The target is an anti-sigma factor antagonist from Nonomuraea, or possibly one domain of it.

Target sequence: MGSVDRTGFSWVVTQSDDAAVMSVMGELDLASVIEFRRGLGQAMANPTPPLVIVDLAAVDFCDSSGLNTLIWAANTVEAAHGHLVLSGTQPRLTRLLRMTGLHKRFRTCESVAAASELLSSPDR

Starting nanobody, numbered sequentially along the chain: DVQLQASGGGSVQAGGSLRLSCVASQNWPWTFPQGWYRQVPGSQRERVALIAAEMVNVAGSVEGRFTISRDNAKNSIYLQMNNLKPEDSAVYYCRAFRTGLYWGQGTQVTVSS

Computed backbone of the complex, before any changes:
Amino acid sequence: MGSVDRTGFSWVVTQSDDAAVMSVMGELDLASVIEFRRGLGQAMANPTPPLVIVDLAAVDFCDSSGLNTLIWAANTVEAAHGHLVLSGTQPRLTRLLRMTGLHKRFRTCESVAAASELLSSPDR
Amino acid sequence: DVQLQASGGGSVQAGGSLRLSCVASQNWPWTFPQGWYRQVPGSQRERVALIAAEMVNVAGSVEGRFTISRDNAKNSIYLQMNNLKPEDSAVYYCRAFRTGLYWGQGTQVTVSS
């Protein structure tokens, strides 16, 4: 299940163990907000409560609108009593999260496999 | 650990075509993003084309000219480059986004006017 074709932003949602994996590709900015929100809706549809991995390994640009969109995603999943983990942030995005203090807002893992294991743990 | 090897680069005149190949050393989940980046000396690597499951993401600068494809049985992805322009000259790298940021050896594409 995936986004419509676009040159700057795409997504696909799959399952890994108990979690939905939203793999995001390209640029996370103002132009991608609507499609990102549609993808998150798909990722939250199963399971219930939602367990969502946002795989950012293929995101090579993220600005303040992109960060706001990630904050929105975490808030939305948590409001549905779920858990959201980010995985695979590239070095520039990792630095951006640290500079803004948002690294404390999100749980992050190096890979989808690590995120899936975290979300399957009894100690979530 | 996944090893990636890009090949198929070379020199071609503007308007020509090339086909790049990238082979992974291990089974690579087809649902995870895989694809091509390129780099001109002194610039950062830029996205060219990615594929994940049935979804394709192609950069605007090459849309309509470049096509990405995947052969899961061979653990390979391909980049068909048509109507090449001098600005397409770069080192092309393939990448698979399973376990972090690994860049294999690139393959040089040189397009002369």

All structures and effects described here come from computer prediction, not from measurement.

The binder's Arg95, in CDR3, only grazes the target's Gln90. What happens with p.Arg95Ile, which replaces a long, charged side chain with a branched hydrocarbon?

Result: The predicted effect is negative, so the starting design remains the baseline. The mutant cannot be placed on the target with confidence, a loss that so faint a contact does not explain.

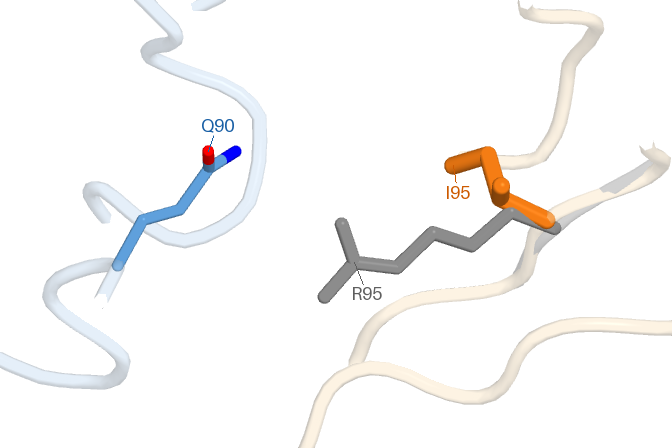
Close-up of p.Arg95Ile on the earlier pose near Gln90, with the old side chain gray, the new one orange and target residues blue. These views use one predicted model apiece and draw its polar contacts as dashes; a bond that most other predictions lack is treated as absent in the text.

In CDR1, Pro33 rests against the target's Ser23 and Met25, on a strand, and Ala58, in a loop. How does p.Pro33Leu fare?

Result: It comes out behind in the prediction, with no reliable binding position. Proline is compact and restrains the backbone, and leucine probably supplies neither the same fit nor the same stiffness.

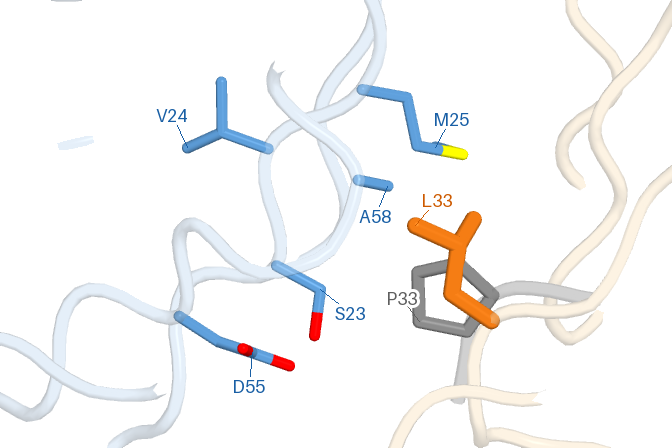
The mutation p.Pro33Leu, overlaid on the earlier pose near target residues Ser23, Met25 and Ala58.

Asn57, in CDR2, hydrogen-bonds to the target's Ser10 and lies against both it and Met25. What does the similarly shaped acid in p.Asn57Asp do?

Result: This mutant is expected to be a weaker binder, and its placement is uncertain. Aspartate lacks the amide's hydrogen-bond donor and brings a charge that may be costly to bury.

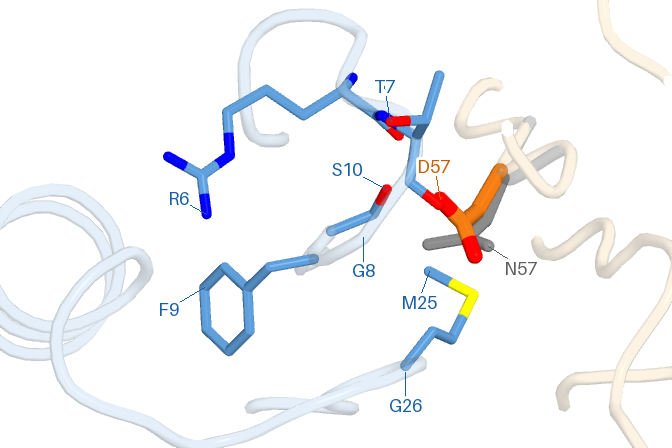
The mutation p.Asn57Asp, overlaid on the earlier pose near target residues Ser10 and Met25.

The binder's Leu101, in CDR3, leans on the target's Gln90 and Pro91. What comes of enlarging it with p.Leu101Trp?

Result: The mutation is expected to reduce affinity. No dependable complex emerges, perhaps because the broad indole ring does not fit where leucine sits.

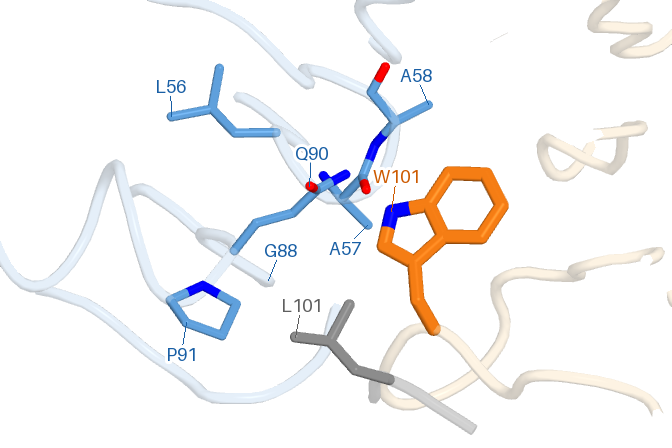
The mutation p.Leu101Trp, overlaid on the earlier pose near target residues Gln90 and Pro91.

Also in CDR3, Phe97 covers the target's loop residues Ala57 and Ala58. How does removing its side chain with p.Phe97Gly affect the design?

Result: The predicted effect is negative, and the binder's position becomes doubtful. Two alanines offer a low, nonpolar surface for a ring, and glycine presumably leaves it uncovered.

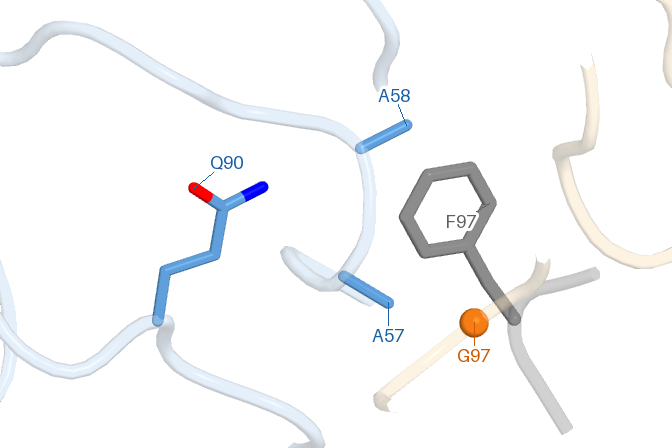
Close-up of p.Phe97Gly with target residues Ala57, Ala58 and Gln90.

Next along the binder, Arg98 brushes the target's Ser111. What follows from the same kind of truncation here, p.Arg98Gly?

Result: The mutant comes out ahead in the prediction and becomes the baseline. Gly98 only skims the target's Val112, but in CDR2, Ala52 gains contact with the target's Val12 and Met55 with its Val4. Shedding a bulky, little-used side chain may let the whole binder settle more closely.

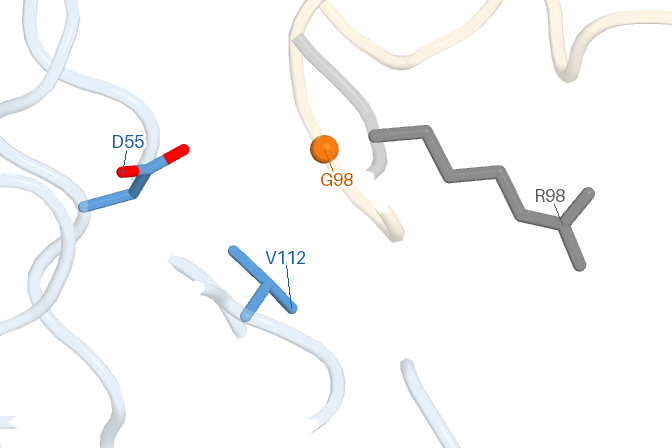
The mutation p.Arg98Gly near target residues Asp55 and Val112, with the old binder overlaid on the new pose.

The binder's Met55 now touches the target's Gly2, Ser3, Val4, Ser10 and Val12. What is the effect of p.Met55Ile?

Result: It is expected to enhance affinity and is carried forward alongside p.Arg98Gly. Ile55 contacts just Gly2 and Val12, so the gain does not come from touching more residues. Its stiffer side chain, branched close to the backbone, may suit the nonpolar spot at Val12.

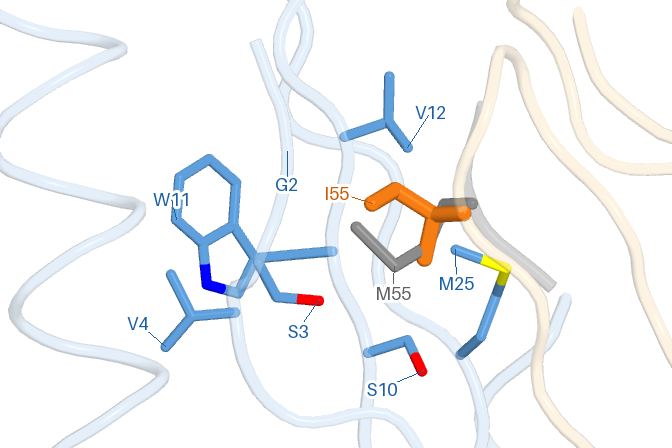
Close-up of p.Met55Ile with target residues including Gly2, Ser3, Val4, Ser10 and Val12.

Leu50, in CDR2, sits against the target's Met25. How does an aromatic replacement, p.Leu50Phe, compare?

Result: The predicted effect is strongly negative, with no trustworthy placement on the target. Both side chains are hydrophobic, so the likely problem is the size and flat shape of the ring.

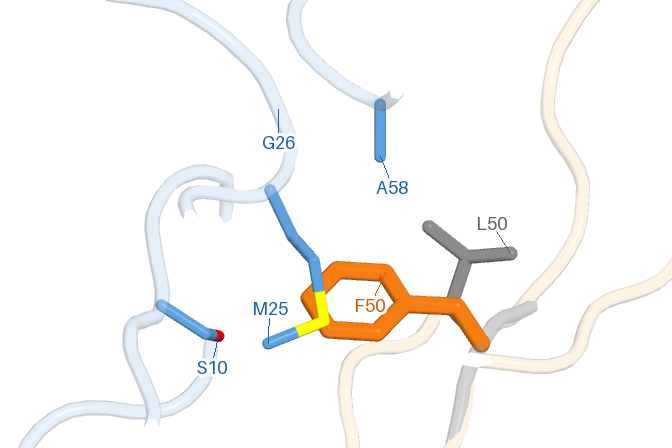
The mutation p.Leu50Phe, overlaid on the earlier pose near target residues Ser10, Met25, Gly26 and Ala58.

What if the same leucine on the target's Met25 becomes small and charged, through p.Leu50Asp?

Result: This mutant is expected to be a much weaker binder, again without a settled position. A carboxylate is a poor partner for methionine's nonpolar side chain. Together, the two substitutions suggest that this site needs both the right shape and hydrophobic character.

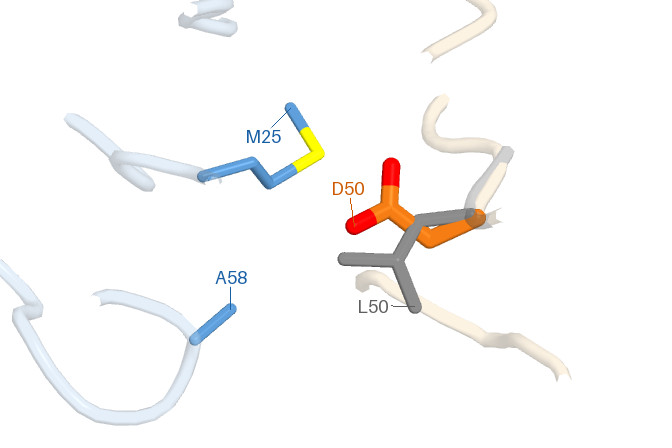
The mutation p.Leu50Asp, overlaid on the earlier pose near target residues Met25 and Ala58.

In the current baseline, the binder's Pro33 contacts the target's Ser23 and Met25. What does p.Pro33Tyr make of this site?

Result: It falls far behind in the prediction, and the model is unsure where it sits. Tyrosine may crowd the target's strand while giving up proline's hold on the CDR1 backbone.

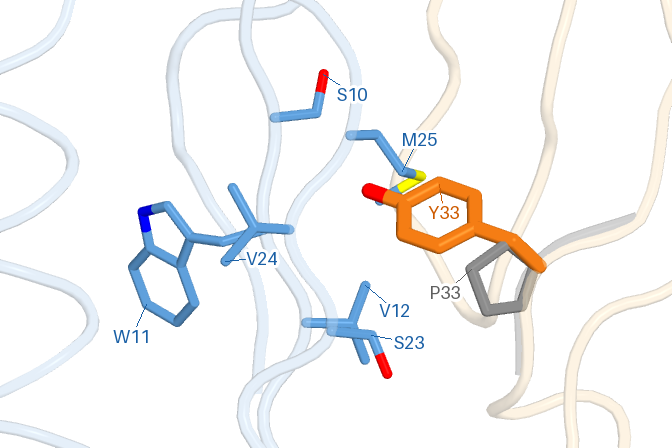
The mutation p.Pro33Tyr, overlaid on the earlier pose near target residues Val12, Ser23 and Met25.

How does p.Pro33Leu, at that same contact with the target's Ser23 and Met25, behave now that the binder carries Gly98 and Ile55?

Result: A large drop in affinity is expected, and the arrangement of the complex is again unresolved. Leucine loses in both backgrounds, which supports a need for proline's compact ring.

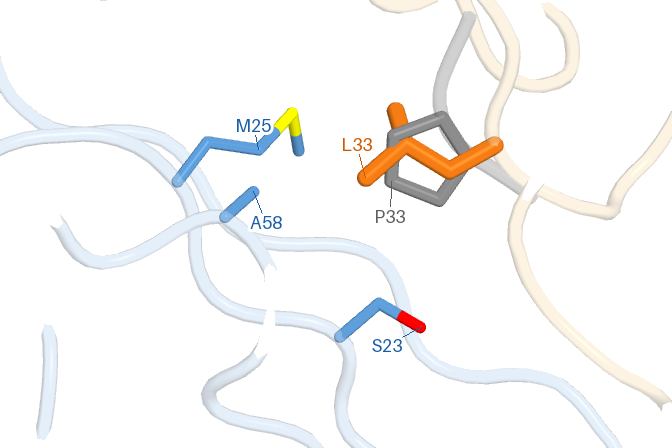
Close-up of p.Pro33Leu with target residues Ser23, Met25 and Ala58.

Val58, in CDR2, lightly touches the target's loop residues Arg6 and Gly8. What does one extra carbon, from p.Val58Ile, do?

Result: The predicted effect is about neutral, and the baseline keeps valine. Ile58 forms a backbone-to-backbone hydrogen bond with the target's Arg6. That bond does not use the side chain, which may have little to contribute here.

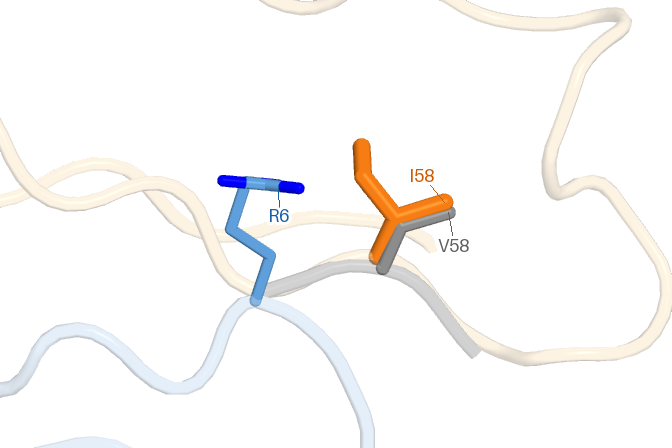
Close-up of p.Val58Ile with target residue Arg6.

The binder's Phe97 still lies over the target's Ala57 and Ala58. How does a smaller hydrophobic residue perform in p.Phe97Val?

Result: The mutation is expected to reduce affinity sharply, and it leaves no convincing bound position. Hydrophobicity alone seems insufficient, since valine probably lacks the reach and flat face to cover the alanines.

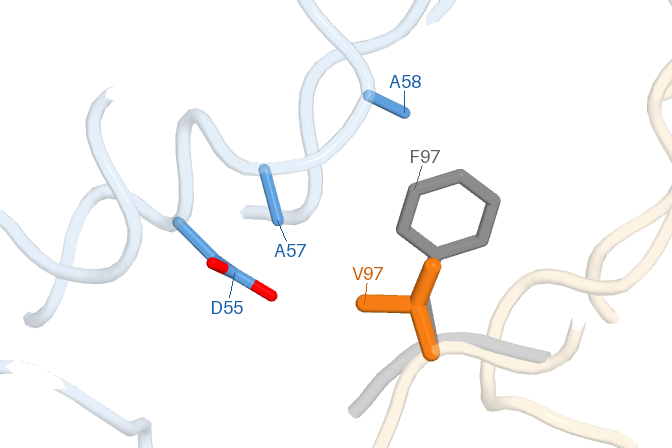
The mutation p.Phe97Val, overlaid on the earlier pose near target residues Asp55, Ala57 and Ala58.

Phe32, in CDR1, makes only glancing contact with the target's Thr14, Val21 and Ser23 in this baseline. What happens with p.Phe32Arg?

Result: The mutant is expected to be a stronger binder and takes over as the baseline. Arg32 lies against Val112, in a target helix. Its long carbon stem may meet the valine while its charged tip stays in water, a better use of the position than a loosely engaged ring.

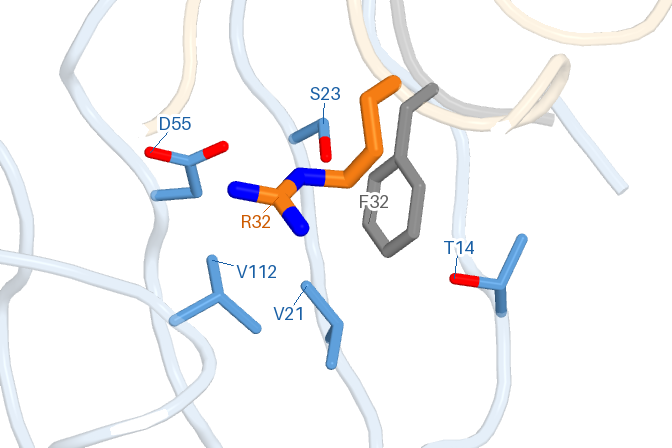
Close-up of p.Phe32Arg with target residues Thr14, Val21, Ser23, Asp55 and Val112.

What does adding a hydroxyl, through p.Phe97Tyr, do to the binder's ring on the target's Ala57 and Ala58?

Result: It comes out behind in the prediction and is not kept. Tyr97 still covers both alanines, unlike glycine or valine, so the ring seems to preserve the pose. The contacts do not explain the loss, though the hydroxyl may lack a polar partner.

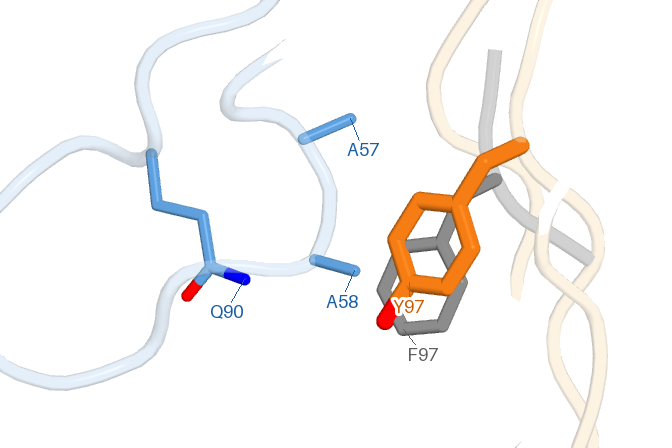
Close-up of p.Phe97Tyr with target residues Ala57, Ala58 and Gln90.

The binder's Ile55 rests on the target's Gly2 and Val12. How does its isomer compare in p.Ile55Leu?

Result: The predicted effect is strongly negative, and isoleucine stays. Leu55 touches the target's Gly2, Ser3 and Met25 but no longer Val12, while the binder's Arg47 loses its packing against the target's Gly26. Moving the branch point apparently redirects the side chain and disturbs the wider fit.

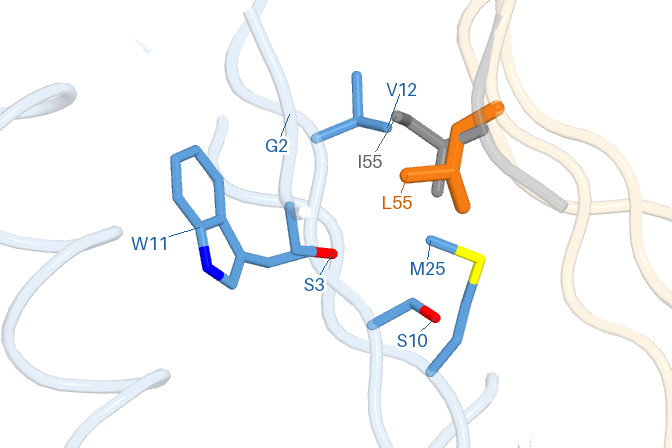
Close-up of p.Ile55Leu with target residues including Gly2, Ser3, Val12 and Met25.

The best design overall is p.Phe32Arg + p.Met55Ile + p.Arg98Gly. It comes out far ahead of the starting nanobody in the prediction, and its interface is modelled with confidence.

Final sequence: DVQLQASGGGSVQAGGSLRLSCVASQNWPWTRPQGWYRQVPGSQRERVALIAAEIVNVAGSVEGRFTISRDNAKNSIYLQMNNLKPEDSAVYYCRAFGTGLYWGQGTQVTVSS

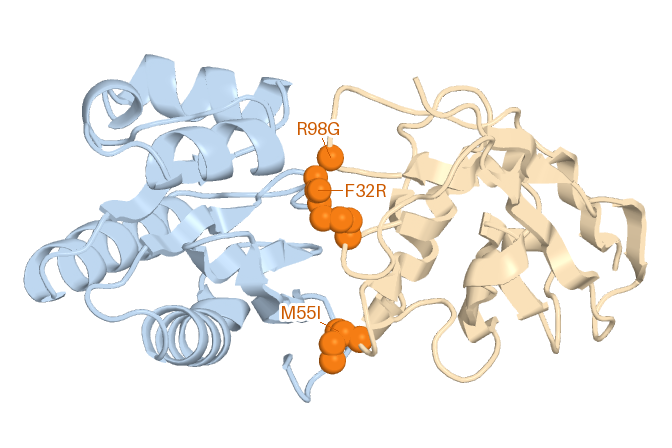
The whole final complex, with the target pale blue, the binder pale orange and the side chains that differ from the start as orange spheres.

The predictions favor a binder that surrounds the target's Met25 with compact nonpolar residues: Pro33, Leu50 and Ala52. They also favor phenylalanine at binder position 97 over the target's Ala57 and Ala58, isoleucine at 55 against its Val12, and a neutral amide at 57 bonding to its Ser10. Near the target's Val112, arginine is preferred at binder position 32 and glycine at 98.

In the final model, the binder's framework Arg47 forms salt bridges with the target's Glu27 and Asp60, its Tyr37 hydrogen-bonds to Asp60, and its Thr31 rests on the target's Thr14. Like Ala52, these residues are never varied, so their importance is inferred from contacts alone.

On the binder, the predictions argue against extra bulk at 33, 50 or 101, acids at 50 or 57, isoleucine at 95, leucine at 55, and shrinking or hydroxylating the ring at 97. Where the binder packs closely, they favor a precise match of shape over simply adding hydrophobic surface.